# Editing a minibinder against endoribonuclease YbeY

The starting design was a helical minibinder of 80 residues, and the model could not settle on where it sat against its target, the bacterial endoribonuclease YbeY.

Target sequence: MHKTKINEKRIKITLQIRVRNSFIPSRYFLKRWVHTALSGQTENNIVNIRLVTQKESAKLNTLYRHKKGATNILSFPFEPPPQVTSPFLGDLVLCATHINQEAKQQQKTRLAHWAHLIIHGCLHLIGYDHAHRHEAVKMETLEIQLLKELGYENPYI

Starting binder sequence: MPNNTQILFQLLRKGQKTTDPEEAIKILEEIAEKLDDPFAKDDSEEEIEEIKNAGSSDKKEKIPELFKILKEMIEVLSKQ

Structure prediction before any mutation:
């Protein structure tokens, strides 16, 4: 198929890197994972990814989740005013140091663990939830399918 | 005879040694043409087009960055 200019349907990421000296996947992988999670699921096509220090992660986790310490990912869906449409889905805030440590602890490659977390966060941005068992099973089933498309093993084994 | 992955790595090495932006862009285009993964090919082609339309200072920054990204991607894809 010949490529046409379809900017409105192309997944776009913006990337804010606020951390140094830690493994970070390339922009191509971040964009690929977002594309895999969102393609065909939403008309909205813009996600901001912020890679933060453990200090900033901990501050946000306390402020918005009322939990202590850094965490791997926080998802912030964008809620436009009523009657307003926006192509912006929201922010994913990831702590690279925490994610890389989790990958080591779980004996996963860093790319596999990052892919899972990006997909997980994207599903949250478009309304998936895991507060209840039924919703958690539905969300996890989709995550497994999307990761398999990318060549990654089931992250819940 | 070299397989596609070996050819891609040869092109990466050649491109990373190249200082002329227009020659480097031709090498990037050859890499994108030879990528088997449809997403990688499509996204690489669009990034190359953006570089081709960029000013000289942006080309000098973006070209080495794209070679680095492609190298990492090809390394991962070659292990699948």
């Amino acid at each position: 198929m010949h490529k046409t200019k379809i900017n409105e349907k192309r997944i776009k990421i913006t990337l804010q890197i606020r951390v140094r000296n830690s493994f970070i996947p390339s922009r191509y992988f971040l964009k690929r994972w977002v594309h895999t999670a969102l393609s065909g699921q939403t008309e909205n096509n813009i996600v901001n990814i912020r890679l933060v220090t453990q200090k900033e992660s901990a501050k946000l986790n306390t402020l918005y989740r009322h939990k202590k310490g850094a965490t791997n990912i926080l998802s912030f869906p964008f809620e436009p005013p009523p009657q307003v449409t926006s192509p912006f889905l929201g922010d994913l805030v990831l702590c690279a140091t925490h994610i890389n440590q989790e990958a080591k602890q779980q004996q996963k490659t860093r790319l596999a663990h990052w892919a899972h977390l990006i997909i997980h966060g994207c599903l949250h941005l478009i309304g998936y939830d895991h507060a209840h068992r039924h919703e958690a099973v539905k969300m996890e089933t989709l995550e497994i399918q999307l990761l398999k498309e990318l060549g990654y093993e089931n992250p819940y084994i | 005879m070299p397989n596609n992955t070996q050819i891609l790595f040869q092109l990466l090495r050649k491109g990373q040694k190249t200082t002329d932006p227009e020659e480097a862009i031709k090498i990037l285009e050859e890499i994108a043409e030879k990528l088997d993964d449809p997403f990688a090919k499509d996204d690489s082609e669009e990034e190359i087009e953006e570089i081709k339309n960029a000013g000289s200072s942006d080309k000098k920054e973006k070209i080495p960055e794209l070679f680095k990204i492609l190298k990492e991607m090809i390394e991962v894809l070659s292990k699948q």

All structures and effects on binding described here came from computation, not experiment. Each variant was made from the best design at that point, called the parent, and compared with it.

## Phe39Leu

Phe39Leu, in the binder's third helix, was predicted to weaken binding. The edit traded an aromatic ring for a smaller, branched side chain. Neither design could be placed reliably on the target, so no contacts explained the difference. The starting design remained the parent.

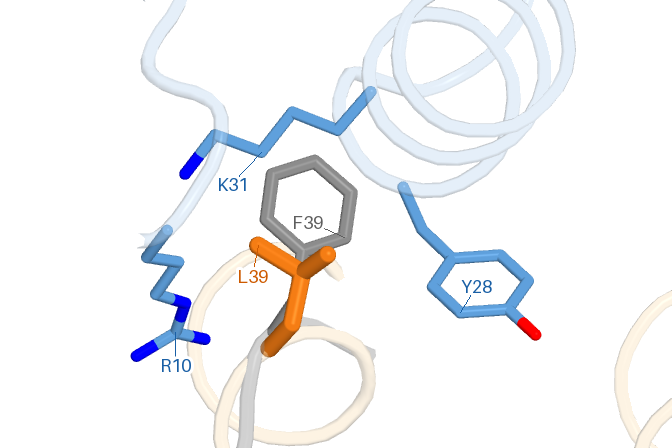
Phe39Leu near target Arg10, Tyr28 and Lys31, with the old binder laid onto the new pose, the old side chain in gray, the new one in orange and target residues in blue. Only one of the repeated predictions is pictured each time, with dashes for its possible hydrogen bonds; the text counts only contacts that most of the models share.

## Phe39Leu and Ile69Asp

When Phe39Leu came with Ile69Asp, in the fourth helix, predicted affinity increased. The binder now took up a defined position. Its Leu39 lay against target Tyr28, Lys31, Arg32 and His35, whose rings and long aliphatic stems offered a reasonable seat for leucine, while its Asp69 rested on target Ser26.

Since Phe39Leu alone had not helped, Ile69Asp made the difference in this background, perhaps because a polar, acidic residue suited a serine at the edge of a basic surface. Whether it needed Leu39 was not tested. Both edits were carried forward.

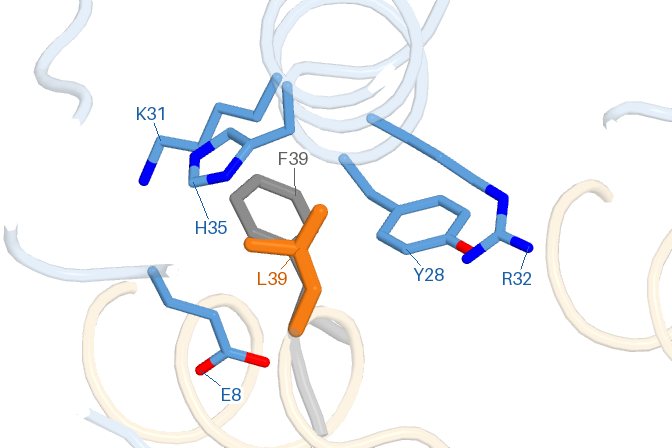
Phe39Leu among target Glu8, Tyr28, Lys31, Arg32 and His35, with the old binder superimposed on the new pose.

## Asp43Asn and Glu46Gly

With Asp43Asn and Glu46Gly, both in the third helix, predicted affinity fell sharply. In the parent, each acid had formed salt bridges with target Arg27 and Lys31, and Asp43 had also leaned on target Tyr28. The variant had no dependable placement and was dropped. Removing both charges could have been responsible, as could putting a flexible glycine in a helix, but this pair did not separate the effects.

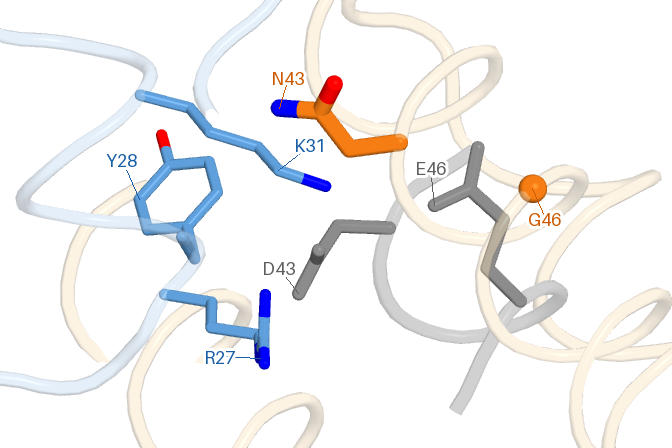
Asp43Asn and Glu46Gly beside target Arg27, Tyr28 and Lys31.

## Asp37Glu and Leu39Pro

Asp37Glu with Leu39Pro made the design far less likely to bind, by the model. Binder Asp37, in the loop before the third helix, had paired with target Arg32, and Leu39 had covered the neighbouring patch. The variant lost its defined pose. Glutamate preserved the charge, so I would suspect the proline, which offers less side chain for packing and restricts the backbone. Neither edit was kept.

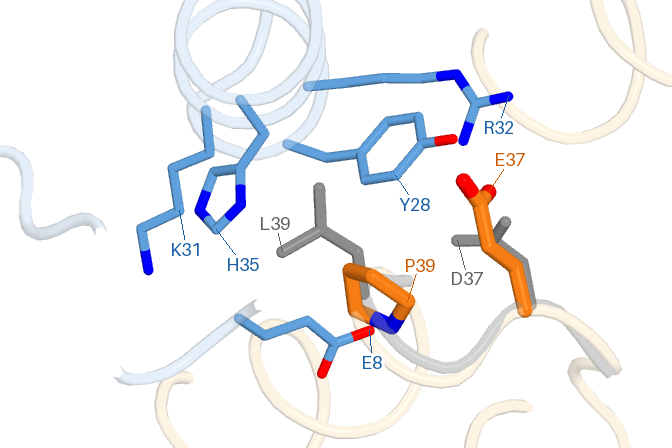
Leu39Pro and Asp37Glu near target Tyr28, Lys31, Arg32 and His35, with the variant laid onto the parent's pose.

## Leu39Glu and Glu46Asp

The combination of Leu39Glu and Glu46Asp was predicted to weaken binding greatly. The model could no longer locate the binder with confidence, and the parent stood. Glutamate put a charge where leucine had supplied nonpolar contact, while aspartate shortened the side chain that had reached target Arg27 and Lys31. Either might have done the damage; making the binder more acidic was evidently not sufficient, even against a basic surface.

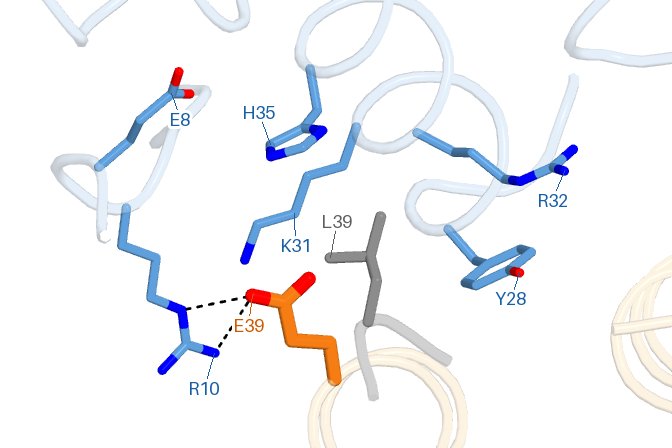
Leu39Glu with target Glu8, Arg10, Tyr28, Lys31, Arg32 and His35.

## Glu45Asp and Glu47Met

Glu45Asp and Glu47Met, in the third helix, brought a large decrease in predicted affinity. Binder Glu45 had made no consistent contact with the target, whereas Glu47 had lain along target Arg27. The variant's position was uncertain, and it was set aside. Losing an acid beside that arginine seemed the more direct explanation, although aspartate also favors a helix less than glutamate does.

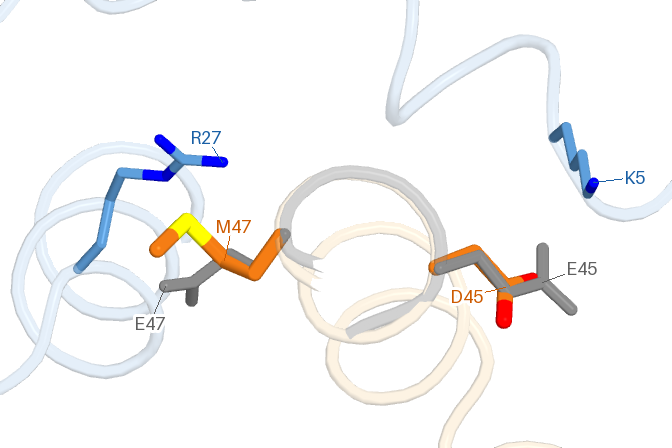
Glu47Met and Glu45Asp with target Lys5 and Arg27, the variant overlaid on the parent's pose.

## Glu47Gln and Glu50Ala

After Glu47Gln and Glu50Ala, predicted affinity fell. The binder still docked, but its Gln47 only grazed target Arg27, and Ala50 had no lasting contact in place of the salt bridge from Glu50 to that same arginine. Both edits withdrew negative charge from around one target side chain, which suggested that Arg27 was best met by acids. The parent was retained.

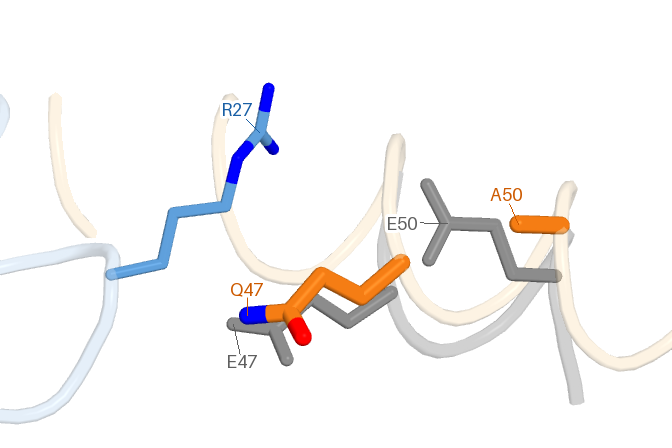
Glu47Gln and Glu50Ala beside target Arg27.

## Glu72Arg

The single edit Glu72Arg, in the fourth helix, left the design much less likely to bind, by the model. Glu72 had only brushed target Phe23 and Phe29, yet the variant had no reliable pose. Such light contacts did not explain so large an effect. A longer, positive side chain may have been repelled by the basic target face, or may have disturbed the binder itself. Glu72 stayed.

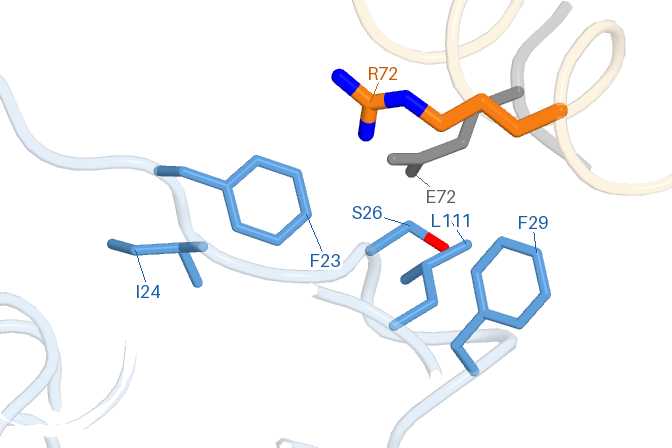
Glu72Arg near target Phe23, Ile24, Ser26, Phe29 and Leu111.

## Asp37Tyr and Asp69Leu

For Asp37Tyr with Asp69Leu, predicted affinity decreased steeply. The edits removed the acid paired with target Arg32 and the acid resting on target Ser26, and no clear binding mode remained. Leucine returned binder position 69 to a hydrophobic residue much like the original isoleucine. That fitted a preference for aspartate there, though the tyrosine could equally have contributed. The variant was discarded.

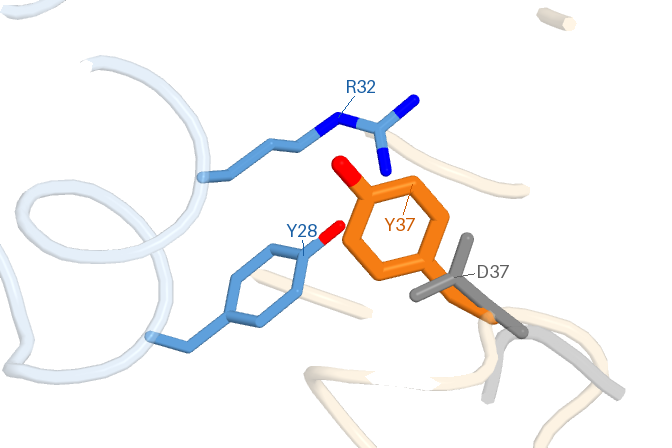
Asp37Tyr near target Tyr28 and Arg32, with the variant superimposed on the parent's pose.

## Val76Trp

Val76Trp, toward the end of the fourth helix, was predicted to strengthen binding greatly. Valine had reached only target Phe29. Tryptophan kept that contact and extended to target Tyr28, Arg32 and Leu150. Its broad indole ring probably covered a surface that valine had been too small to bury, with aromatic rings, a leucine and an arginine all being good partners for it. The gain belonged to this edit alone, and the variant became the parent.

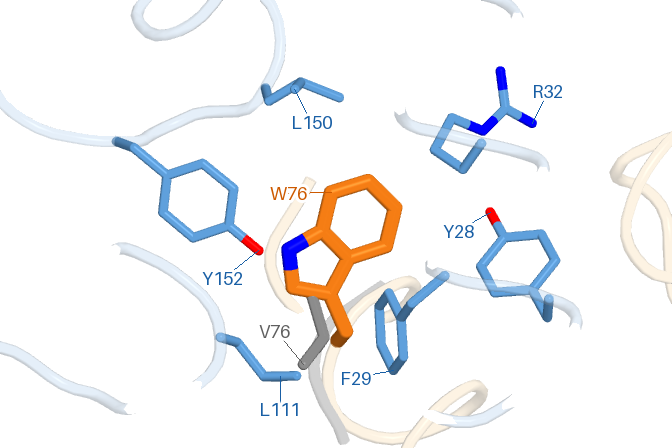
Val76Trp among target Tyr28, Phe29, Arg32, Leu111, Leu150 and Tyr152.

## Asp37Trp and Glu46Trp

Asp37Trp and Glu46Trp together produced a large fall in predicted affinity. They eliminated the salt bridges from binder Asp37 to target Arg32 and from binder Glu46 to target Arg27 and Lys31, and the model found no convincing arrangement for the complex. Aromatic bulk apparently could not stand in for charge pairing at one or both sites. Neither edit went forward.

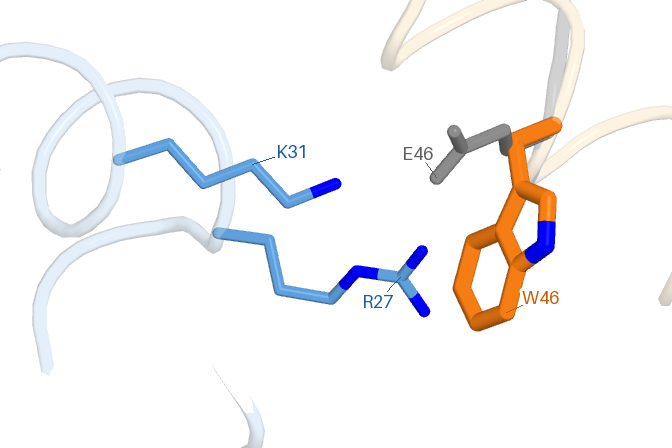
Glu46Trp beside target Arg27 and Lys31, with the variant laid onto the parent's pose.

## Glu72Tyr and Met73Val

With Glu72Tyr and Met73Val in the fourth helix, predicted affinity decreased. Tyr72 skimmed target Phe29 much as glutamate had. Val73 kept methionine's contact with target Tyr28 and also touched Phe29, so the contacts did not account for the loss. The missing negative charge or valine's poorer fit to a helical backbone might have mattered. The parent was unchanged.

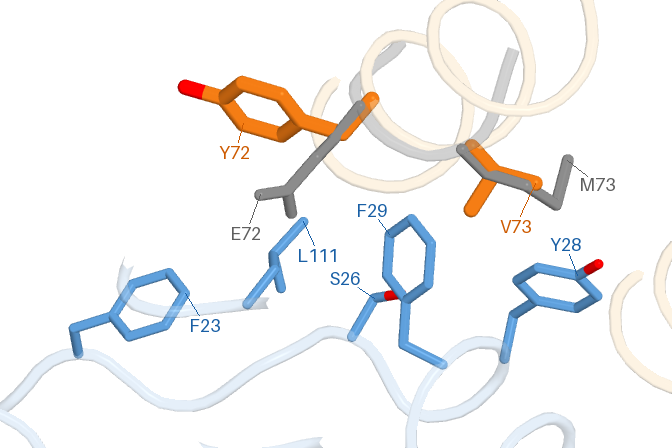
Met73Val and Glu72Tyr near target Phe23, Ser26, Tyr28, Phe29 and Leu111.

## Glu47Tyr and Trp76Met

A variant carrying Glu47Tyr and Trp76Met was far less likely to bind, by the model. It lacked both the acid alongside target Arg27 and the ring spanning target Tyr28, Phe29, Arg32 and Leu150, and it could not be docked with any certainty. A slender, flexible methionine was plausibly a poor substitute for tryptophan, but earlier variants that replaced Glu47 had also fared badly. Both edits were rejected.

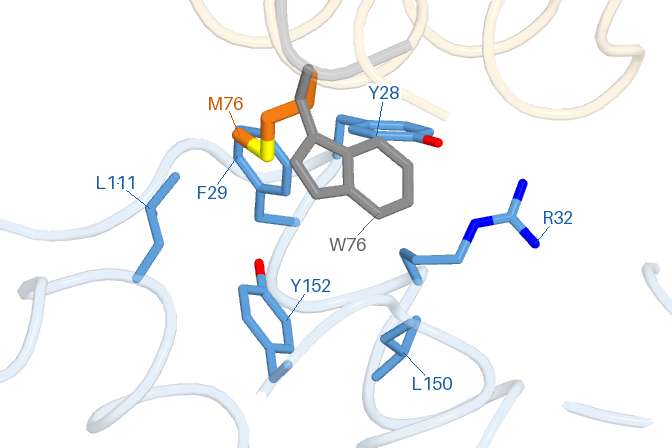
Trp76Met near target Tyr28, Phe29, Arg32 and Leu150, the variant overlaid on the parent's pose.

## Leu39Pro and Glu47Lys

Leu39Pro paired with Glu47Lys was predicted to weaken binding severely. In this parent, Leu39 made a backbone hydrogen bond to target Glu8 in addition to its side-chain packing. Proline has no backbone amide hydrogen to donate and could have disrupted both interactions, while lysine put a positive charge at the position facing target Arg27. The pose became indeterminate, and the variant was not kept.

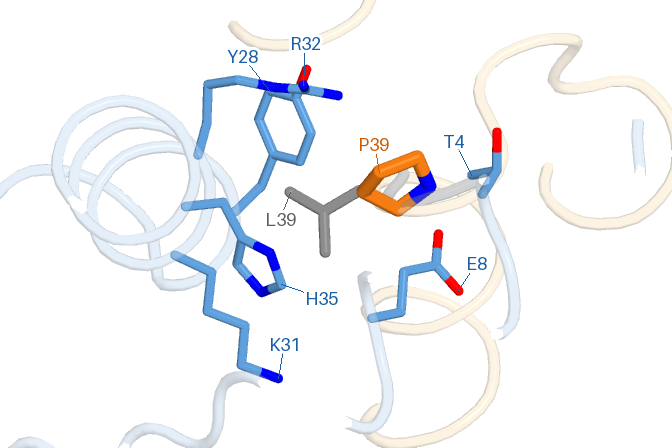
Leu39Pro with target Thr4, Glu8, Tyr28, Lys31, Arg32 and His35, the variant laid onto the parent's pose.

## Asp43Trp and Met73Ala

With Asp43Trp and Met73Ala, predicted affinity fell a long way. Here a pose survived. Binder Trp43 lay against target Tyr28 and Lys31 without aspartate's salt bridges to Arg27 and Lys31, and binder Ala73 still touched Tyr28.

The losses spread to unedited binder residues. Leu39 came off target Tyr28, Glu46 lost its salt bridge to target Arg27, and Glu47 no longer rested on that arginine. This suggested that a bulky residue in the middle of the interface had displaced its neighbours, although shrinking Met73 could also have shifted the fit. The parent stood.

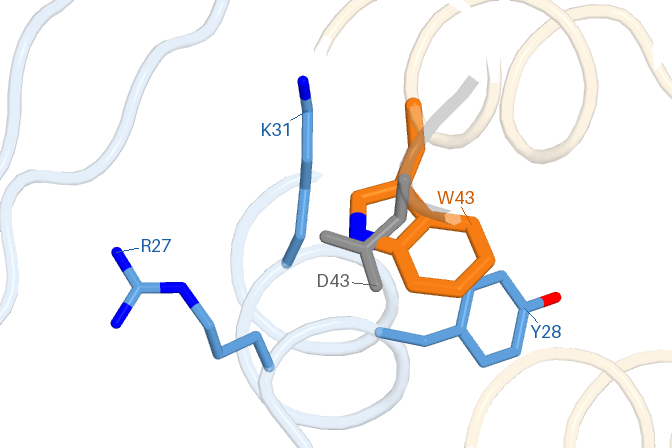
Asp43Trp beside target Arg27, Tyr28 and Lys31.

## Asp36Glu and Asp43Asn

When Asp36Glu was combined with Asp43Asn, predicted affinity rose. Binder position 36, in the loop, made no persistent target contact before or after. Asn43 gave up the salt bridges to target Arg27 and Lys31, but stayed against Lys31, hydrogen-bonded to it and also met target Tyr28. Meanwhile, Arg27 switched its salt bridge from binder Glu46 to Glu47.

A charge at position 43 was therefore dispensable in this setting, probably because nearby acids still served both basic residues. That cast suspicion on Glu46Gly in the earlier Asp43Asn variant, though that variant had also lacked Trp76. Neither of the present edits was tested alone, and both were kept.

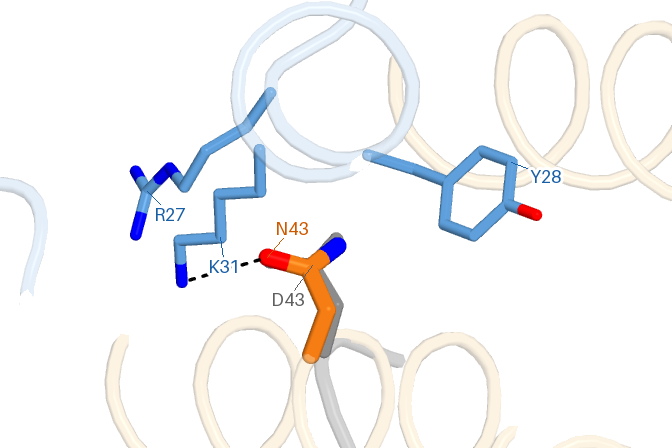
Asp43Asn beside target Arg27, Tyr28 and Lys31.

## The design with Asp36Glu, Phe39Leu, Asp43Asn, Ile69Asp and Val76Trp

That last variant was the best of the run. By the model, it was far more likely to bind than the starting design, and its interface was predicted with confidence.

Final binder sequence: MPNNTQILFQLLRKGQKTTDPEEAIKILEEIAEKLEDPLAKDNSEEEIEEIKNAGSSDKKEKIPELFKDLKEMIEWLSKQ

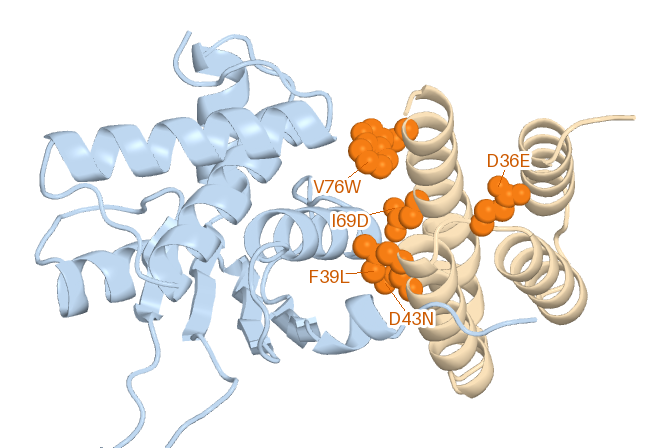
The whole final complex, with the target in pale blue, the binder in pale orange and side chains that differ from the start as orange spheres.

## What the predictions favored against YbeY

The predictions favored nonpolar packing from the binder's third and fourth helices onto the target helix that carries Tyr28 and Phe29. Binder Leu39, Ala40, Met73 and Trp76 gathered around target Tyr28, with Leu39 also reaching Glu8, Lys31, Arg32 and His35. The clearest preference was for a large aromatic side chain at binder position 76, extending from target Phe29 to Arg32 and Leu150.

Around that center, they favored acids facing the target's basic residues: binder Asp37 for Arg32, Glu46 for Lys31, and Glu47 and Glu50 for Arg27. Binder position 43 suited a compact polar residue, charged or not. Position 69 did best with aspartate against target Ser26, and position 72 with glutamate beside target Phe29.

The predictions argued against arginine at binder position 72. Less certainly, because those edits came in pairs, they also argued against proline or glutamate at 39, tryptophan at 43, and stripping the acids from 37, 46, 47 or 50.